# Changing a nanobody against an ArsR family regulator

The target is a bacterial ArsR family transcriptional regulator.

Target sequence: MDYENAAELLKIMGHPTRLRILMHLKNENKCVKNIWESLSLPQANVSQHLILMKNKGILNSERKGSQICYFLNNKSVMNILKYLEGGSDGLNP

Starting nanobody, numbered sequentially along its chain: QVQLVESGGGLVQAGGSLRLSCAASGFAVSKEVMYWYRQAPGKEREWVAAIDGKDGFTEYADSVKGRFTISRDNAKNTVYLQMNSLKPEDTAVYYCYVELDASYWGQGTQVTVSA

Computed backbone of the complex, before any changes:
């Protein structure tokens, strides 16, 4: 295990707004534009986190016309989110 | 040691311009997302602009889009905020910010825009 990279990944995920963004993108399973509208949050509250998560390799972006969409395809992040979600719904022993 | 030092604030009339600087040390601005935030008296600190040092991608709060420009000089390890068409509502303390192993803020620089 690369402990430095793993610690950084967890640290970046450890923010409530970033977790909401990540769960939304996990559940959408596609490249998403205007994420703040889907989350009913101000543009500024979301955009500051999107650029950070892109810089840290958690999210990818793609230009679609005049807009940028974001998507989540990081396996480690996906698995962590599934565990956190499943923990509240019960785990398969 | 991570340090952020803002400068360039001052008093300016509405419609005027200022350029803020944020000198960074202890890390490379070319690797990180650098931010500007501001805080008006009695208000919460709010995000203004960001630049991704890796690819130069920029984003702005809607309230400043078209008037403010964030940029960087990698050789000087410095980030700038060019503020044009200033309004009295831009009056605030402006802070440089970076998220690394922890959250790091500069001491802030005061911008005052008179009517």
């Amino acid at each position: 295990m690369d402990y430095e990279n793993a610690a950084e990944l967890l640290k970046i995920m450890g923010h409530p707004t970033r977790l909401r963004i990540l769960m939304h993108l996990k559940n959408e399973n596609k490249c998403v534009k205007n994420i703040w509208e889907s989350l009913s949050l101000p543009q500024a509250n979301v955009s500051q986190h999107l650029i950070l998560m892109k810089n840290k390799g958690i999210l990818n972006s793609e230009r679609k016309g005049s807009q940028i969409c974001y998507f989540l395809n990081n396996k480690s992040v996906m698995n962590i989110l599934k565990y956190l979600e499943g923990g509240s719904d019960g785990l398969n022993p | 040691q991570v340090q952020l030092v803002e400068s360039g604030g001052g008093l300016v009339q509405a419609g005027g311009s200022l350029r803020l600087s944020c000198a960074a040390s202890g890390f490379a601005v070319s690797k990180e997302v650098m931010y500007w935030y501001r805080q008006a008296p009695g208000k919460e600190r709010e995000w203004v602009a960001a630049i991704d040092g890796k690819d130069g991608f920029t984003e702005y709060a809607d309230s400043v889009k078209g008037r403010f420009t964030i940029s960087r000089d990698n050789a000087k390890n410095t980030v700038y905020l060019q503020m044009n068409s200033l309004k009295p509502e831009d009056t605030a303390v402006y802070y440089c910010y970076v998220e690394l192993d922890a959250s790091y803020w500069g001491q802030g620089t005061q911008v005052t825009v008179s009517a």

All structures and binding effects here are predicted by computer rather than measured.

## Y35F/D101R

Problem: The starting nanobody is the first template. Its Y35 in CDR1 rests on target Q48 and hydrogen-bonds to that residue's backbone, while the backbone of D101 in CDR3 bonds to target K11. What does Y35F/D101R do?

Solution: The predicted effect is positive, and this variant becomes the template. F35 contacts target Q48 and L52, R101 forms a salt bridge with target E4, and binder E99 gains one with target K11. Nonpolar packing and charge pairing may both contribute.

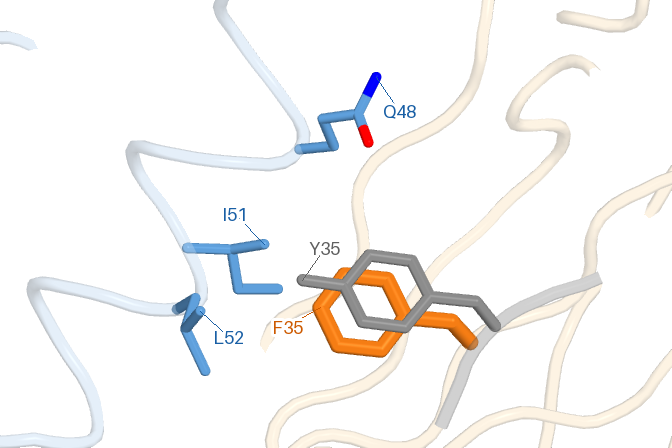
Y35F beside target Q48, I51 and L52, with the old side chain gray, the new one orange and target residues blue. In every panel, a dashed line is a polar contact in that particular model; the description keeps to bonds found in a majority of the models.

## F35Y/F57N

Problem: Binder F35 lies against target Q48 and L52, and F57 in CDR2 covers target I51, K54 and I68. How does F35Y/F57N fare?

Solution: The predicted effect is strongly negative. No reliable binding pose emerges, possibly because both changes add polarity beside hydrophobic target residues.

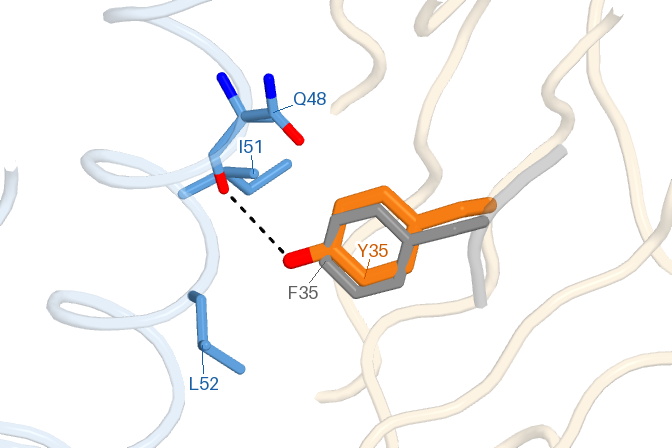
F35Y near target Q48, I51 and L52.

## V33I/R101G

Problem: In CDR1, V33 touches target I51 and N55, while binder R101 pairs with target E4. What follows from V33I/R101G?

Solution: This variant has a strongly negative predicted effect. I33 additionally reaches target L52, and G101 trades the salt bridge for a backbone hydrogen bond to target K11. Binder K31 and K54 lose contacts with target N55, and binder D52 leaves target I51. The larger isoleucine may displace its neighbours, and glycine may loosen CDR3.

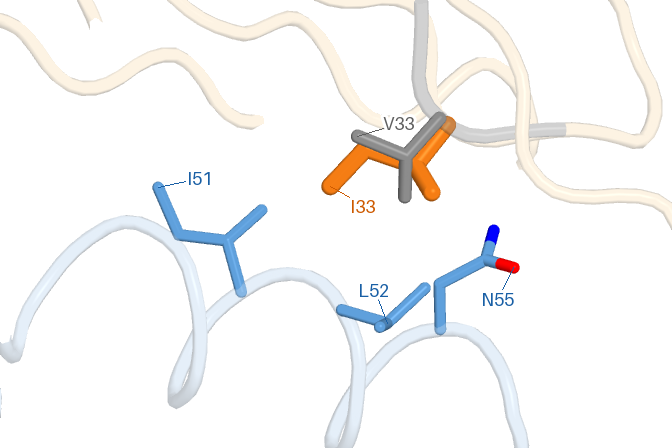
V33I with target I51, L52 and N55.

## D52T/F57G

Problem: D52 in CDR2 forms a salt bridge with target K54, hydrogen-bonds to target N55 and touches target I51. Binder F57 covers target I51, K54 and I68. What happens with D52T/F57G?

Solution: The effect is predicted to be negative. Neither new residue holds a steady contact, and binder K31 and K54 let go of target N55. Binder F35, W47 and E59 now meet target I51, apparently without making up for the lost charge pair and aromatic ring.

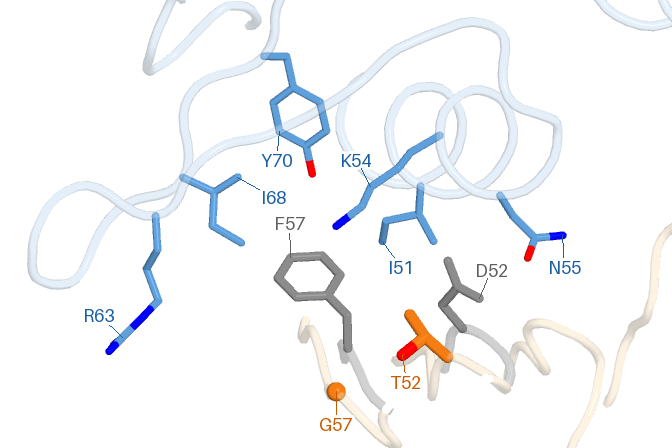
D52T/F57G with target I51, K54, N55 and I68.

## E32W/A50Y

Problem: E32 in CDR1 pairs with target K56, and A50 in CDR2 sits against target I51. What does E32W/A50Y do?

Solution: The predicted effect is strongly negative, and the binder cannot be placed with confidence. Tyrosine may not fit where alanine sits, and tryptophan cannot keep the salt bridge.

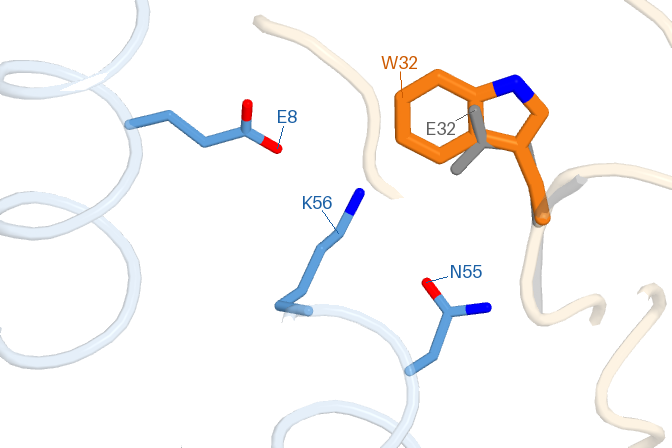
E32W laid onto the template's pose, near target E8, N55 and K56.

## V33E/D55L

Problem: Binder V33 contacts target I51 and N55, and D55 in CDR2 forms a salt bridge with target K54. How does V33E/D55L compare?

Solution: The variant is strongly negative in its predicted effect, with no dependable pose. It probably presses a charge against hydrophobic target I51 while depriving target K54 of an acidic partner.

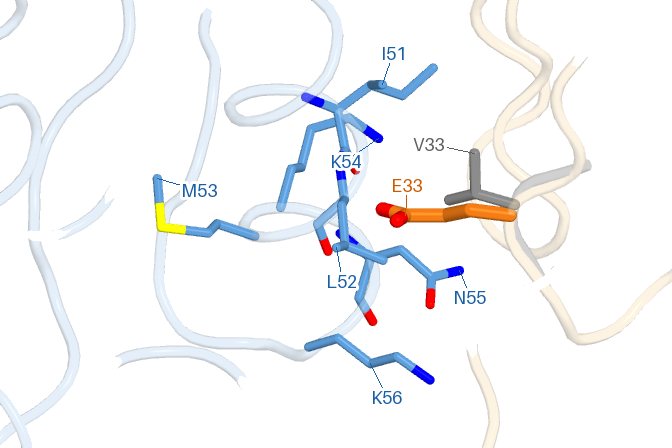
V33E laid onto the template's pose, beside target residues I51 through K56.

## V33I/A102R

Problem: Binder V33 touches target I51 and N55, whereas A102 in CDR3 has no lasting target contact. What comes of V33I/A102R?

Solution: A negative effect is predicted. I33 again adds target L52, and R102 only grazes target K11. Binder E59 and R101 gain contacts, but binder K31, D52 and K54 lose the same ones as with V33I/R101G. That repetition suggests crowding by isoleucine.

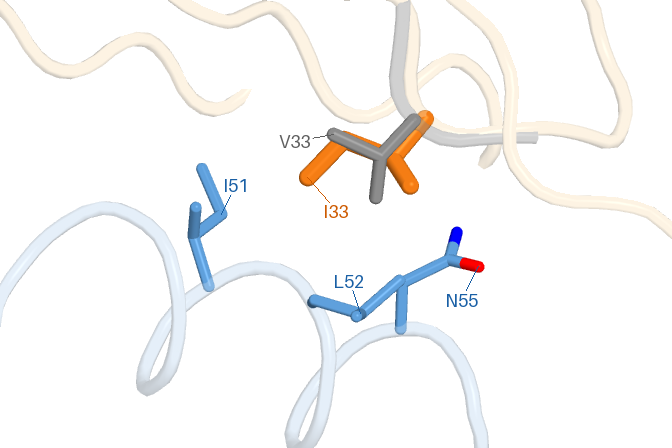
V33I beside target I51, L52 and N55.

## F35P/D52M

Problem: Binder F35 rests on target Q48 and L52, and binder D52 engages target I51, K54 and N55. What does F35P/D52M do?

Solution: The predicted effect is strongly negative, and no convincing complex forms. Proline may distort the strand carrying position 35, while methionine cannot replace aspartate's charge.

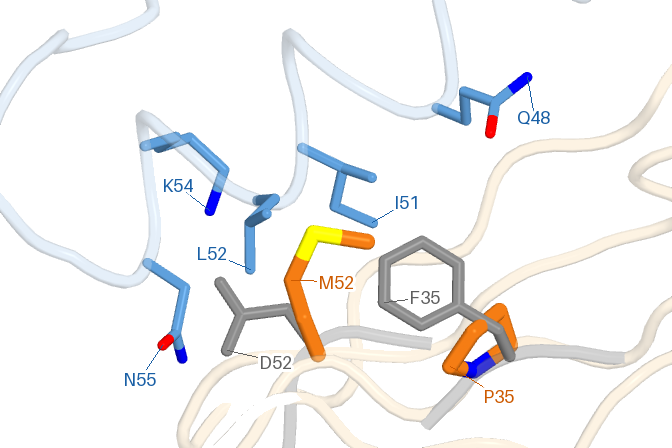
F35P/D52M laid onto the template's pose, with target Q48, I51, L52, K54 and N55.

## K31I/R101E

Problem: K31 in CDR1 hydrogen-bonds through its backbone to target N55, and binder R101 pairs with target E4. How does K31I/R101E fare?

Solution: The predicted effect is about neutral, so the template stays. I31 keeps the backbone bond, which needs no particular side chain. E101 loses the salt bridge and merely brushes target K11, suggesting that the pairing with target E4 is dispensable.

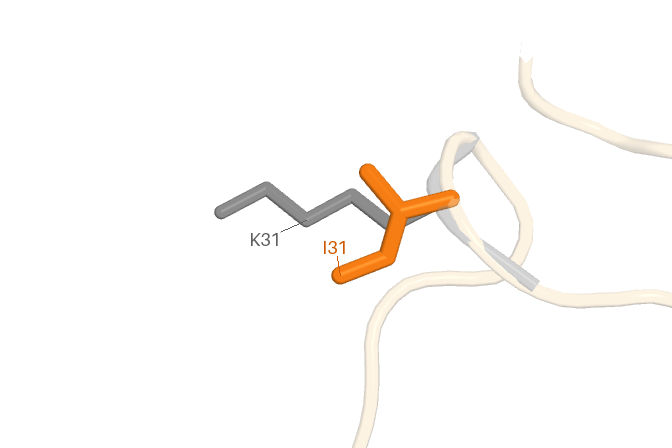
K31I, with no target residue close enough to draw.

## V33A/E59H

Problem: Binder V33 lies against target I51 and N55, while E59 in CDR2 only skims target I51 and Y70. What happens with V33A/E59H?

Solution: With a positive predicted effect, this variant becomes the template. A33 touches target N55 and bonds to it through the backbone. H59 settles on target I51, as do binder F35 and W47, and binder F57 reaches target R63. Binder K31 loses its backbone bond, E32 its salt bridge and D52 its contact with target I51. The smaller alanine may let the target helix seat more closely, though histidine could share the credit.

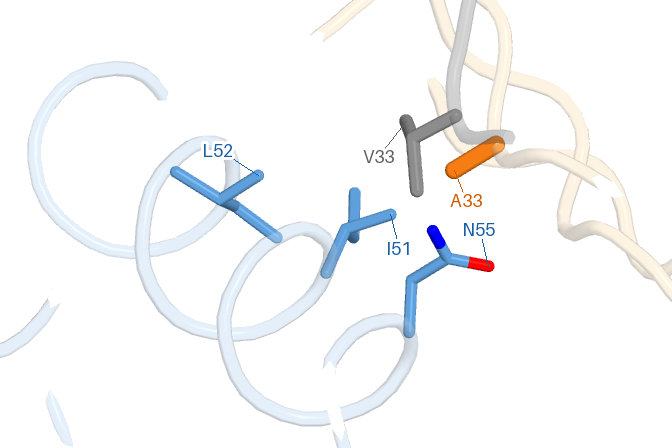
V33A with target I51, L52 and N55.

## F35Y/H59Q

Problem: Binder F35 now contacts target Q48, I51 and L52, and binder H59 touches target I51. What does F35Y/H59Q do?

Solution: The effect is predicted to be strongly negative. Both new residues touch target I51, while Y35 hydrogen-bonds to the target's L52 backbone and Q59 to target Y70. However, Y35 no longer lies against target Q48 and L52, and binder E99 leaves target I12. Accommodating the hydroxyl may cost more in packing than the new bonds return.

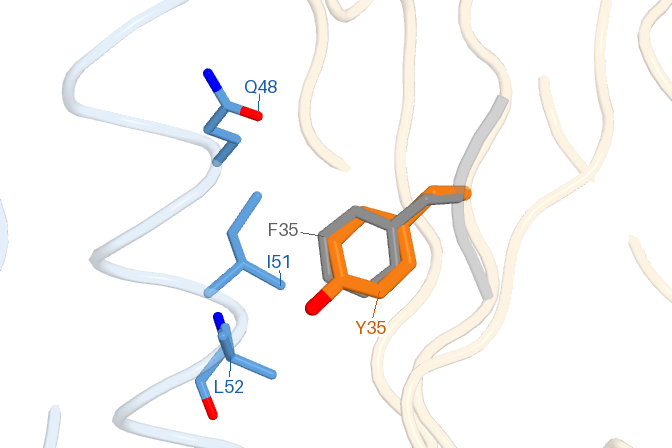
F35Y beside target Q48, I51 and L52.

## G53N/H59M

Problem: G53 in CDR2 lightly brushes target N55, and binder H59 rests on target I51. How does G53N/H59M compare?

Solution: Its predicted effect is strongly negative. N53 touches and hydrogen-bonds to target N55, and M59 contacts target V32, S47 and I51. These contacts do not explain the result, although the loop may need glycine's backbone freedom.

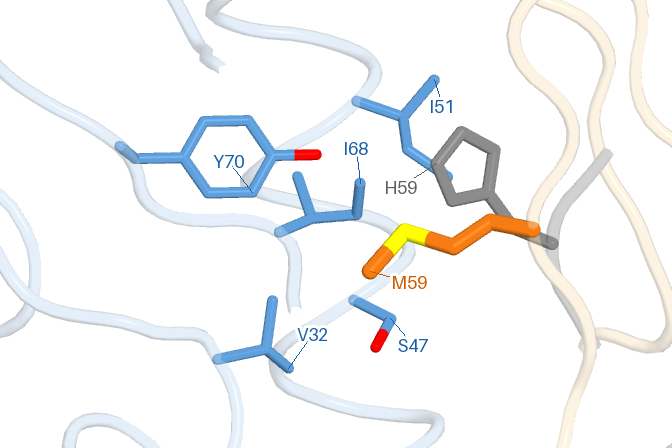
H59M among target V32, S47, I51, I68 and Y70.

## K54R/E99W

Problem: In this template, the binder's K54 in CDR2 has no steady contact. E99 in CDR3 pairs with target K11, touches target I12, L52 and K56, and makes a backbone hydrogen bond to that K56. What follows from K54R/E99W?

Solution: The predicted effect is positive, making this the new template. R54 rests on target N55 and bonds to its backbone. W99 replaces the salt bridge with packing against target E8 and K11 and keeps the other contacts. Binder E32 regains target K56, and binder D52 regains target N55. Arginine's reach, tryptophan's broad ring or both may improve the fit.

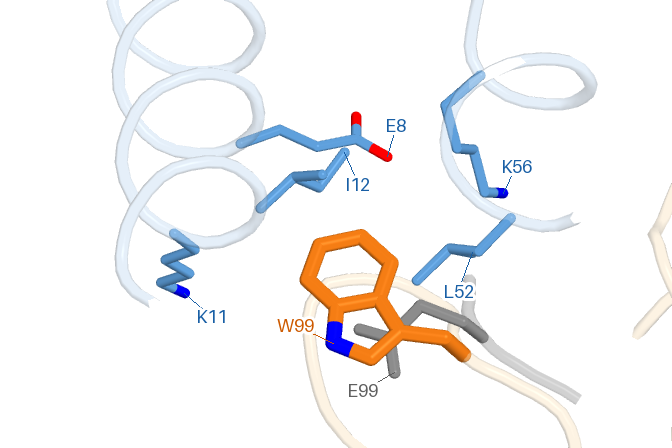
E99W with target E8, K11, I12, L52 and K56.

## D52L/F57D

Problem: Binder D52 pairs with target K54 and hydrogen-bonds to target N55, while binder F57 lies on target R63. What does D52L/F57D do?

Solution: A strongly negative effect is predicted, with no trustworthy pose. Leucine cannot make the polar bonds of D52, and an aspartate at 57 apparently offers no rescue despite the nearby arginine.

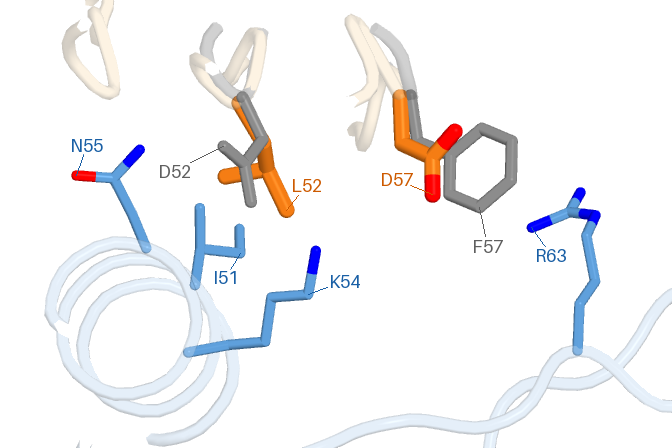
D52L/F57D laid onto the template's pose, with target I51, K54, N55 and R63.

## E32L/R101Y

Problem: Binder E32 pairs with target K56. Binder R101 now touches target E8 and bonds through its backbone to target K11. How does E32L/R101Y fare?

Solution: The predicted effect is negative. L32 only grazes target N55 and K56, and binder D52 loses target N55. Y101 keeps the contacts of R101, and both it and binder W99 add hydrogen bonds to target E8. The losses around target N55 and K56 probably outweigh these gains.

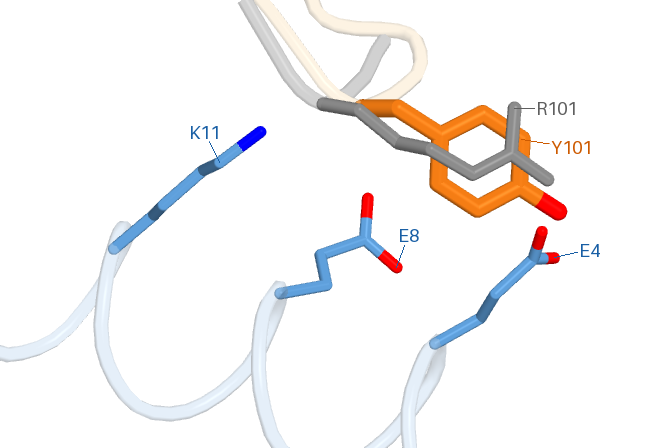
R101Y near target E4, E8 and K11.

## E32D/W99E

Problem: Binder E32 forms a salt bridge with target K56, and binder W99 spans target E8, K11, I12, L52 and K56. What comes of E32D/W99E?

Solution: The variant is roughly neutral in its predicted effect, and the template is kept. D32 preserves the salt bridge, and E99 pairs with target K11 while retaining target I12, L52 and K56. Binder G53 and L100 gain backbone hydrogen bonds as binder R54 loses its bond to target N55. Position 99 therefore seems able to use either ring packing or charge pairing.

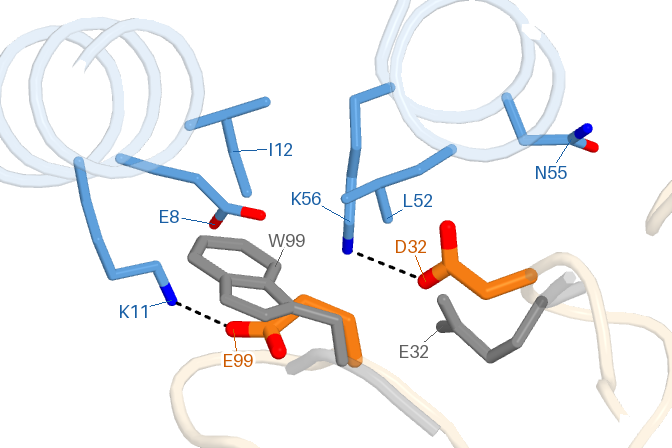
E32D/W99E with target E8, K11, I12, L52, N55 and K56.

## A33N/D55W

Problem: Binder A33 sits against target N55, and binder D55 pairs with target K54. What happens with A33N/D55W?

Solution: The predicted effect is strongly negative, and the binder adopts a different pose. N33 hydrogen-bonds to target N73, while W55 lies on target N5, E8, L9 and I12. Added bulk and a lost salt bridge probably disfavor the original arrangement.

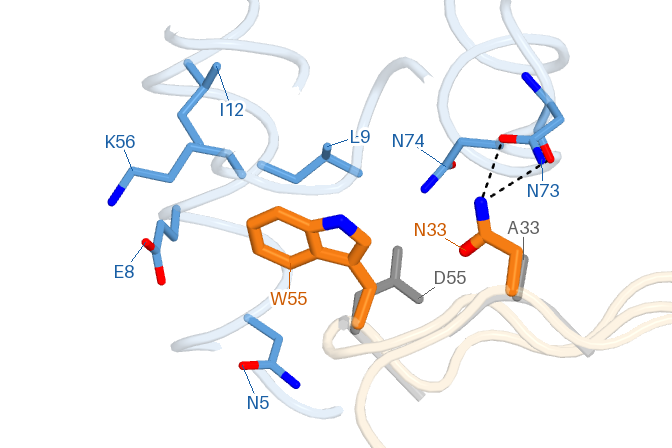
A33N/D55W with the old binder laid onto the new pose, near target N5, E8, L9, I12 and N73.

## The final design and what the target wants

The best design comes from the K54R/E99W variant and carries V33A/Y35F/K54R/E59H/E99W/D101R. Relative to the start, the predicted effect is strongly positive, and the interface is modelled with confidence.

Final sequence: QVQLVESGGGLVQAGGSLRLSCAASGFAVSKEAMFWYRQAPGKEREWVAAIDGRDGFTHYADSVKGRFTISRDNAKNTVYLQMNSLKPEDTAVYYCYVWLRASYWGQGTQVTVSA

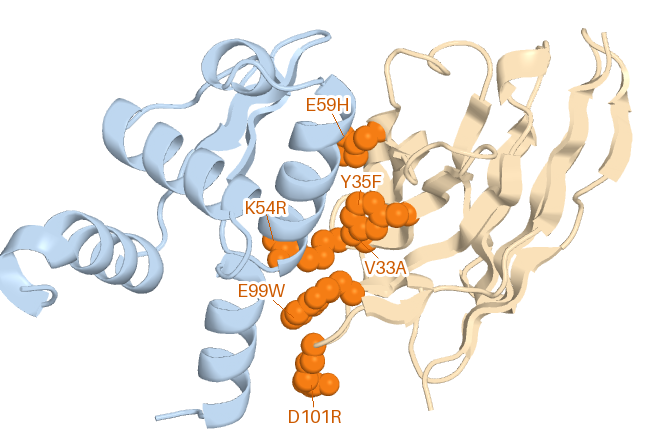
The final complex, with the target pale blue, the binder pale orange and side chains that differ from the start as orange spheres.

Every variant combines two changes, so preferences at single positions are inferences. The predictions favor a largely aromatic surface against target Q48, I51 and L52, built from binder F35, Y37, W47 and H59 along with the small A50. Binder F57 covers target R63, and the backbones of framework Y60 and D62 hold target Q43.

Around that surface, they favor acidic side chains at binder 52 and 55 for target K54, and either acid at binder 32 for target K56. Target N55 is met by a small alanine at binder 33 and an arginine at binder 54. Binder 99 accepts tryptophan or glutamate, while positions 31 and 101 appear less demanding.

The predictions disfavor variants that enlarge binder 33 or 50, put tyrosine or proline at 35, replace G53 or F57, or remove the acids facing target K54 and K56. Extra contacts alone do not ensure stronger predicted binding.